# Reshaping a nanobody against the acetolactate synthase small subunit

The starting design is a nanobody that meets the small subunit of bacterial acetolactate synthase with all three binding loops. CDR1 pairs backbone to backbone along a target strand, CDR2 rests on a neighboring helix, and CDR3 reaches across the strands. All structures and binding effects described here come from computation, not measurement.

Target sequence: MSPTLHENLRPNKAIIRDAKRPVLRLLVRNHPGVMSHVCGLFARRAFNMEAILCLPVEDGEKSVILLLVDEDERLEQVIRQLEKLEDVLDITQEEDGHEAFEAMAEYLAAR

Starting nanobody: DVQLVESGGGLVQPGGSLRLSCAASESSSRPLMLAWYRQGPGEQRELVAVIRSFTAPTYADSVKGRFTISRDNAKNMVYLLMSNLRPEDTAVYYCNRPDYTPWGQGTQVTVSS

Residues are numbered sequentially along each chain, not by an antibody scheme. Each step modifies the current lead, the best design so far, and is judged against it.

## Step 1: P31I

Problem: Binder Pro31 in CDR1 only grazes target Ile91 and Thr92. What does isoleucine do here?

Solution: It brings a large predicted loss, so the starting design stays. No reliable pose emerges. Proline's faint contacts do not explain this, but its rigid ring may shape the loop for strand pairing.

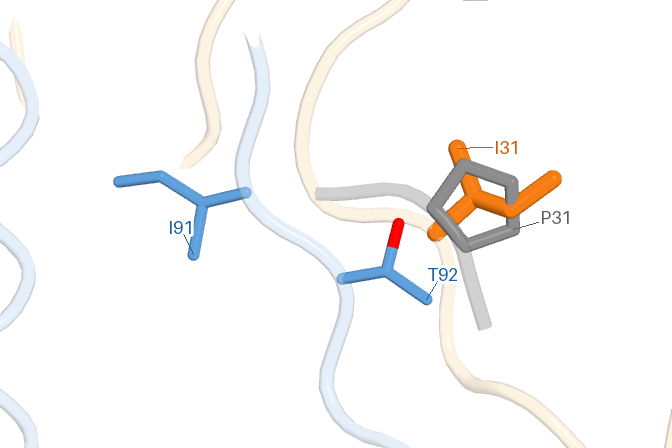
P31I beside target Ile91 and Thr92, with the old side chain gray, the new one orange and target residues blue. In every panel, a dashed line is a polar contact in that particular model; only those that persist from model to model count as bonds in the text.

## Step 2: R52K

Problem: Binder Arg52 in CDR2 lies against target Glu83 on the helix. Does switching to lysine, also positive, matter?

Solution: Predicted binding is stronger, and R52K enters the current lead. Lys52 still touches Glu83 and adds a hydrogen bond to its backbone, although binder Asp99 loses contact with target Leu89. The shorter side chain probably places its charged tip better for that bond.

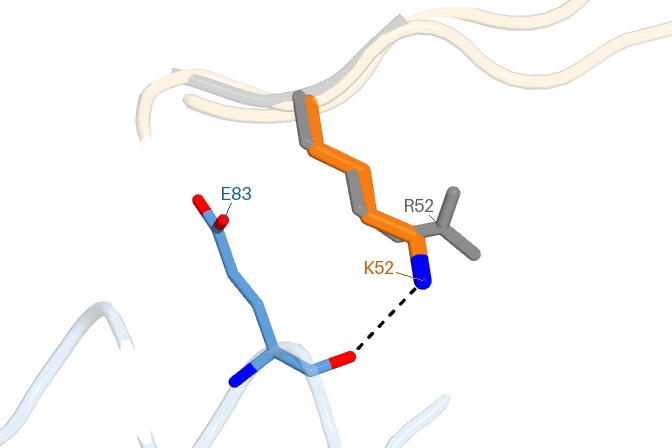
R52K beside target Glu83.

## Step 3: L32W/K52R/Y100T

Problem: Binder Leu32 touches target Ile79 and Ile91, pairing with the latter's backbone. Binder Lys52 bonds to target Glu83, and binder Tyr100 covers target Leu27 and bonds to Asp90. How do tryptophan, arginine and threonine fare in their places?

Solution: Predicted binding is much weaker, and the set is dropped. The pose shifts: Trp32 lies along the target helix without the Ile91 backbone bond, Arg52 forms a salt bridge with target Glu76, and Thr100 finds no lasting partner. Tryptophan may be too bulky here, though its effect is not isolated.

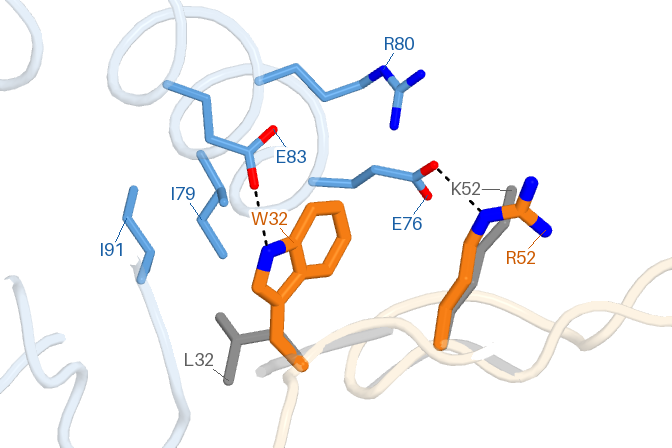
L32W and K52R near target Glu76, Ile79, Arg80, Glu83 and Ile91, with the old binder overlaid on the new pose.

## Step 4: R30S/K52Y/Y100R

Problem: Binder Arg30 pairs with the backbone of target Gln93, binder Lys52 bonds to target Glu83, and binder Tyr100 rests on target Leu27 and Asp90. What if they become serine, tyrosine and arginine?

Solution: The result is a large predicted loss, leaving the lead unchanged. There is no dependable pose to inspect. One possible cause is that Arg100 trades an aromatic ring for a positive charge near target Arg25.

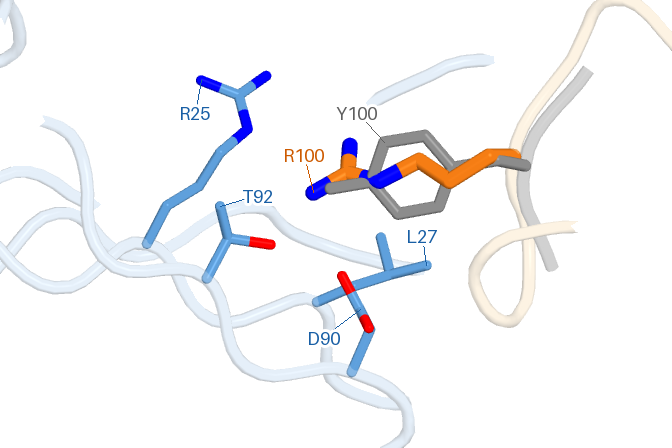
Y100R overlaid on the earlier pose, near target Arg25, Leu27, Asp90 and Thr92.

## Step 5: S29G/R97D/Y100R

Problem: Binder Ser29, Arg97 and Tyr100 hydrogen-bond to target Glu94, Thr92 and Asp90, respectively, and Arg97 sits near the like-charged target Arg25. What follows from glycine, aspartate and arginine?

Solution: Predicted binding falls sharply, and none is kept. The variant cannot be placed with confidence. Aspartate could ease repulsion from Arg25, but disturbing three hydrogen-bonding side chains at once may cost more.

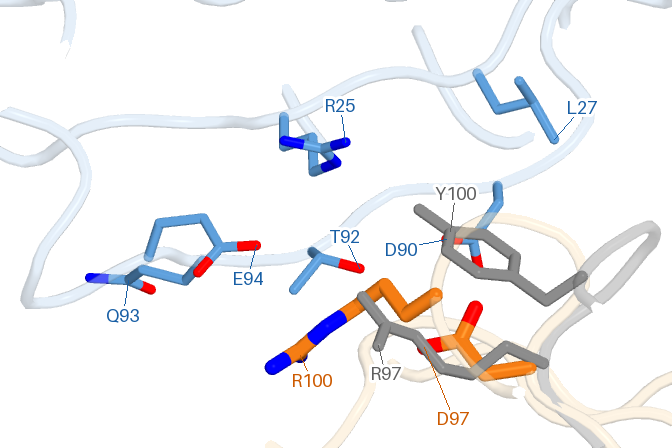
Y100R and R97D overlaid on the earlier pose, near target Arg25, Leu27, Asp90 and Thr92.

## Step 6: S28R/R97I/P98N

Problem: Binder Ser28 bonds to target Glu95 and Asp96, binder Arg97 bonds to target Thr92, and binder Pro98 leans on target Asp90. How do arginine, isoleucine and asparagine compare?

Solution: Together they give a large predicted loss, so the lead stands. No clear pose results. Isoleucine's side chain cannot bond to Thr92, and removing proline may loosen CDR3, but these effects cannot be separated.

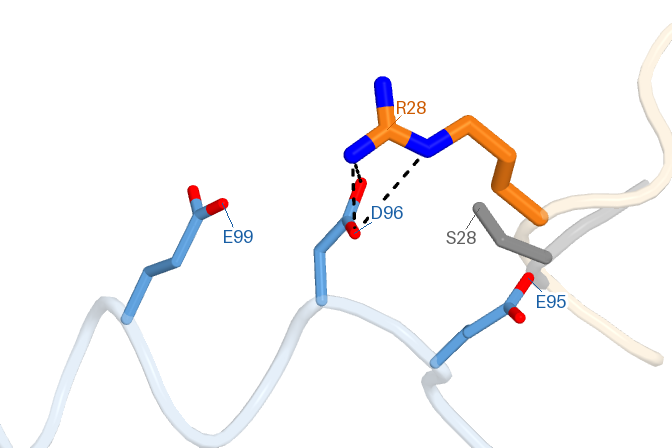
S28R near target Glu95, Asp96 and Glu99.

## Step 7: M33K

Problem: Binder Met33 lies between helix and strand, touching target Glu83, Asp90 and Ile91. What happens with lysine?

Solution: Predicted binding is far weaker, and methionine stays. Although two neighbors are acidic, the variant has no trustworthy pose. The spot is probably enclosed enough that stripping water from a charged amine costs more than the acids repay.

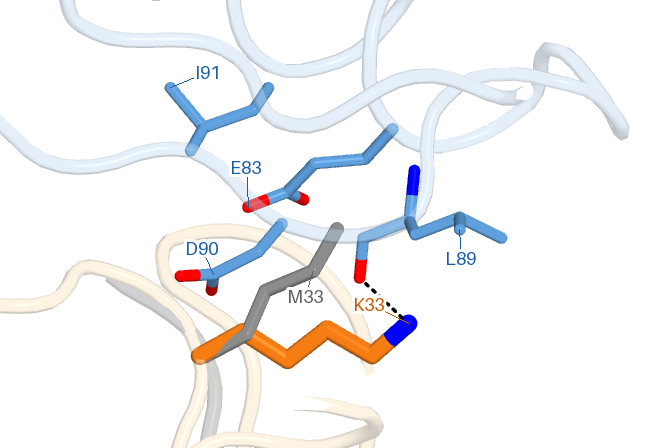
M33K among target Glu83, Leu89, Asp90 and Ile91.

## Step 8: K52Y

Problem: Binder Lys52 touches target Glu83 and bonds to its backbone. What does tyrosine do as the only replacement?

Solution: It produces a predicted loss, so lysine remains. Tyr52 still touches Glu83 but lacks the hydrogen bond, and binder Thr55 trades packing against target Arg80 for Glu83. Arginine lacked that bond too, suggesting it is lysine's advantage.

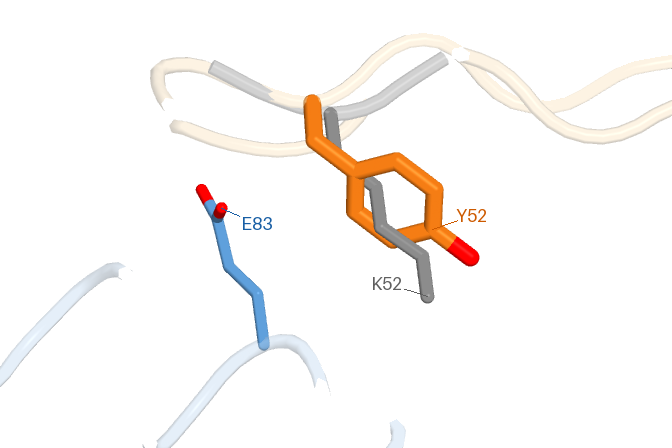
K52Y beside target Glu83.

## Step 9: S28K

Problem: Binder Ser28 pairs with the backbone of target Glu95 and hydrogen-bonds to target Asp96. How does lysine fare beside this acidic loop?

Solution: Predicted binding is about the same, and the lead keeps serine. Lys28 preserves the backbone pairing, touches both acids and forms a salt bridge with Asp96. Water exposure and the cost of ordering a flexible side chain may cancel the benefit.

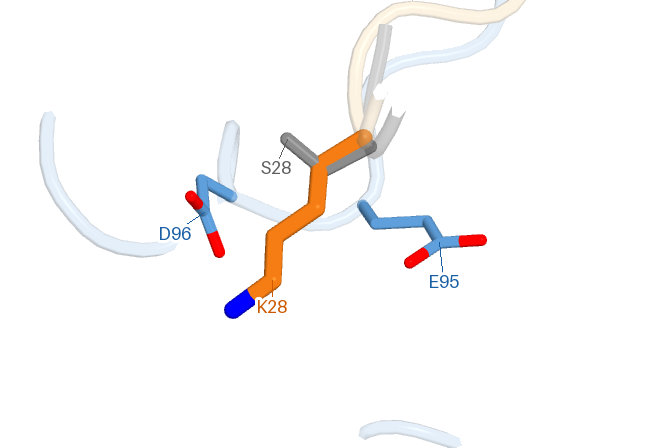
S28K beside target Glu95 and Asp96.

## Step 10: S28G/R30L/F54H

Problem: Binder Ser28 and Arg30 pair with the target backbone at Glu95 and Gln93. Binder Phe54 spreads over target Glu76, Ile79, Arg80 and Glu83. What comes of glycine, leucine and histidine?

Solution: A large predicted loss follows, and the lead is retained. The binding pose becomes uncertain. Smaller, more polar histidine may cover the helix poorly, while glycine may slacken CDR1, but no single replacement can be blamed.

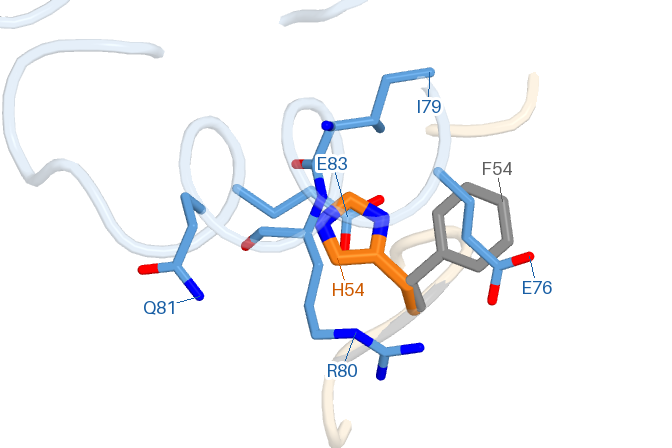
F54H overlaid on the earlier pose, near target Glu76, Ile79, Arg80 and Glu83.

## Step 11: S29E/L32V/P98R

Problem: Binder Ser29 bonds to target Glu94, binder Leu32 nestles against target Ile79 and Ile91, and binder Pro98 touches target Asp90. What do glutamate, valine and arginine change?

Solution: Predicted binding is weaker, and the set is discarded. Glu29 forms a salt bridge with target Arg25 but sits near the negative Glu94. Val32 keeps leucine's contacts and adds target Glu83, while Arg98 touches target Leu89 near the positive target Arg29. Either like-charge pairing, or valine's smaller size, could contribute.

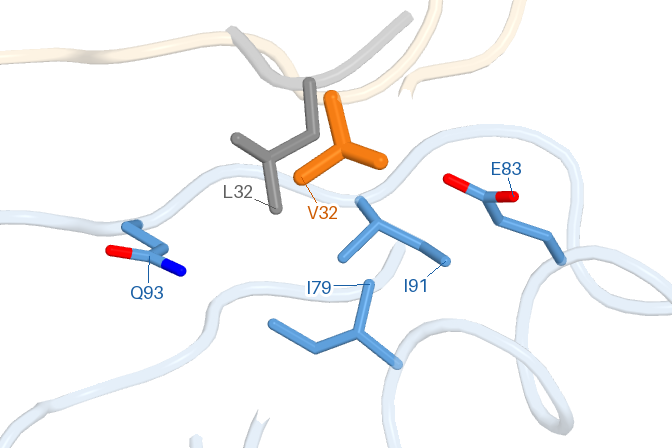
L32V among target Ile79, Glu83, Ile91 and Gln93.

## Step 12: F54P/T55Q/P98I

Problem: Binder Phe54 covers the target helix, binder Thr55 touches target Arg80 and Lys84 and bonds to Glu83, and binder Pro98 meets target Asp90. What about proline, glutamine and isoleucine?

Solution: Predicted binding drops steeply, so nothing carries forward. No convincing pose is found. Proline has neither an aromatic ring nor a backbone NH, so it plausibly disrupts both packing and hydrogen bonding at the helix, though the other replacements may matter too.

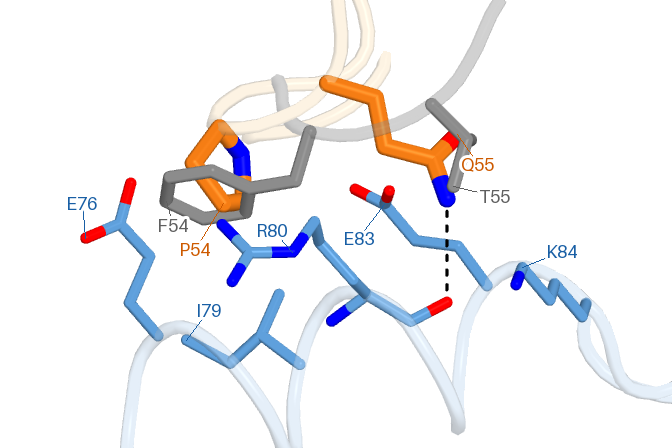
F54P and T55Q near target Glu76, Ile79, Arg80, Glu83 and Lys84.

## Step 13: D99Q

Problem: Binder Asp99 in CDR3 forms a salt bridge with target Lys62. What is the effect of neutral glutamine?

Solution: Predicted binding is essentially unchanged, and the lead stays as it is. Gln99 hydrogen-bonds to Lys62 and touches target Leu27 and Leu89. Either these contacts compensate, or the salt bridge is worth little.

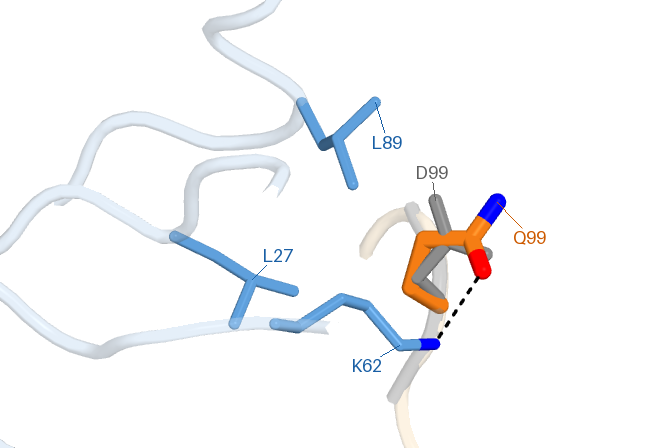
D99Q among target Leu27, Lys62 and Leu89.

## Step 14: T55G

Problem: Binder Thr55 sits against target Arg80 and Lys84, bonding to target Glu83 through both backbone and side chain. What happens with glycine?

Solution: This single replacement causes a large predicted loss, and threonine is kept. The variant lacks a reliable pose. Glycine removes the hydroxyl and the packing surface while adding flexibility, which probably undoes CDR2's hold on the helix.

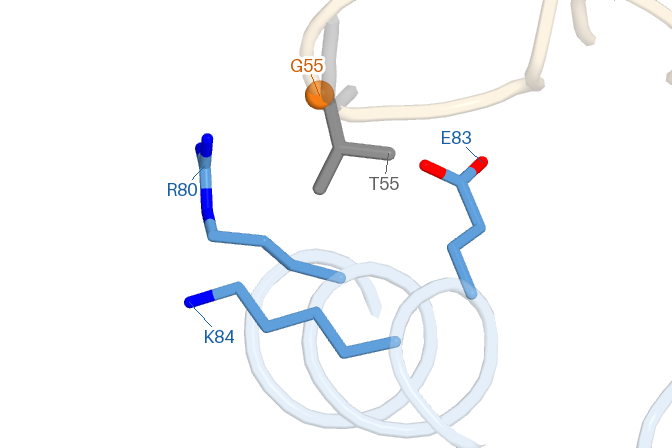
T55G overlaid on the earlier pose, near target Arg80, Glu83 and Lys84.

## Step 15: D99G

Problem: Binder Asp99 lies against target Lys62 and pairs with its charge. What does glycine do here?

Solution: It yields a predicted gain, and D99G joins R52K in the current lead. Gly99 bonds to Lys62 through its backbone. Binder Thr101 gains a hydrogen bond to target Glu58 and binder Ser28 packs against target Asp96, while binder Met33 loses touch with target Glu83. Since glutamine also removed the charge without a gain, glycine's small size or backbone freedom probably lets CDR3 settle better.

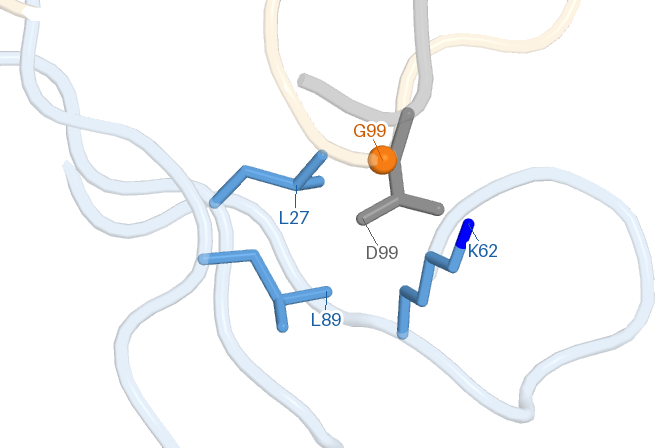
D99G among target Leu27, Lys62 and Leu89.

## Step 16: F54V/T55G/G99D

Problem: Binder Phe54 and Thr55 hold the helix around target Arg80 and Glu83, and binder Gly99 bonds to target Lys62. How do valine, glycine and aspartate perform?

Solution: Predicted binding is much weaker, and the lead holds. No pose is well defined. T55G alone was very costly and G99D reverses a gain, so valine's own effect is unknown.

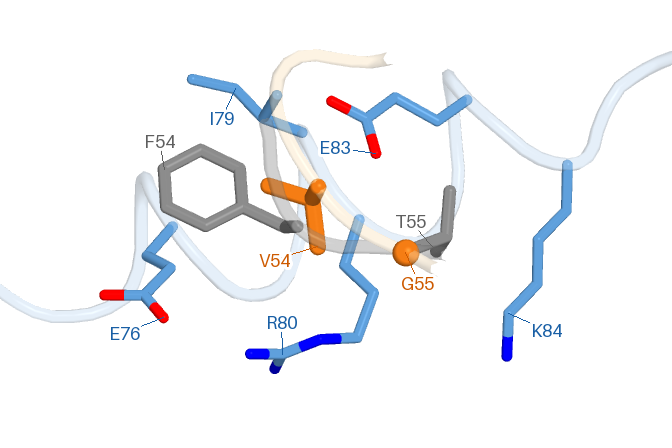
F54V and T55G overlaid on the earlier pose, near target Glu76, Ile79, Arg80, Glu83 and Lys84.

## Step 17: L32F/F54Y/P98R

Problem: Binder Leu32 touches target Ile79 and Ile91, binder Phe54 lies on the helix, and binder Pro98 meets target Asp90. What results from phenylalanine, tyrosine and arginine?

Solution: Predicted binding is stronger, and all three are adopted. Phe32 keeps leucine's contacts and extends to target Thr92 and Gln93, Tyr54 preserves the helix contacts, and binder Met33 regains target Glu83. Arg98 touches target Leu89 near target Arg29, as it did in the losing step 11. Broader strand packing is a plausible reason, but no replacement is isolated.

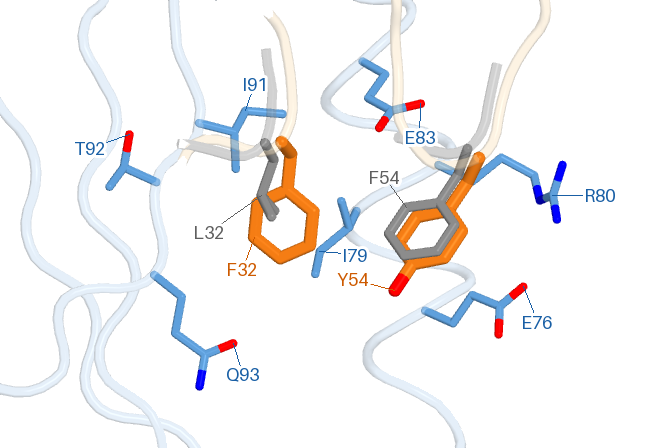
F54Y and L32F among target Glu76, Ile79, Arg80, Glu83, Ile91, Thr92 and Gln93.

## The design with L32F/R52K/F54Y/P98R/D99G

The best design overall carries these five replacements. Its predicted binding is far stronger than the starting design's, and its interface is modelled with confidence.

Final nanobody: DVQLVESGGGLVQPGGSLRLSCAASESSSRPFMLAWYRQGPGEQRELVAVIKSYTAPTYADSVKGRFTISRDNAKNMVYLLMSNLRPEDTAVYYCNRRGYTPWGQGTQVTVSS

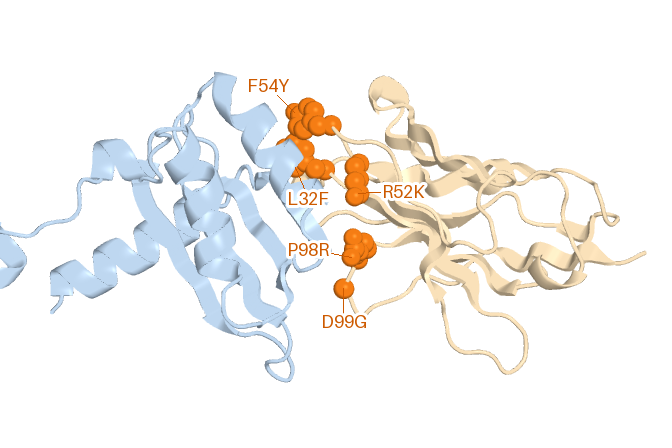
The final complex, with the target pale blue, the binder pale orange and side chains that differ from the start as orange spheres.

## What this target wants from a binder

The predictions favor a CDR1 whose backbone pairs with target Ile91, Gln93 and Glu95, supported by binder Pro31 and the uncharged Met33. Binder position 32 suits a hydrophobic side chain that reaches target Ile79 while preserving that pairing, with phenylalanine in the best combination.

On the helix, they favor a CDR2 gathered around target Glu83: lysine at 52 for its backbone, threonine at 55 for hydrogen bonding and packing, and phenylalanine or tyrosine at 54. In CDR3, they favor glycine at 99. Binder Arg97 and Tyr100 engage target Asp90 and its neighbors and appear worth keeping, though they are only ever changed in groups.

The predictions argue against isoleucine at binder position 31, lysine at 33, tyrosine at 52 and glycine at 55. Salt bridges from positions 28 and 99 bring no predicted advantage, so backbone pairing and close fit deserve priority over simply matching charges.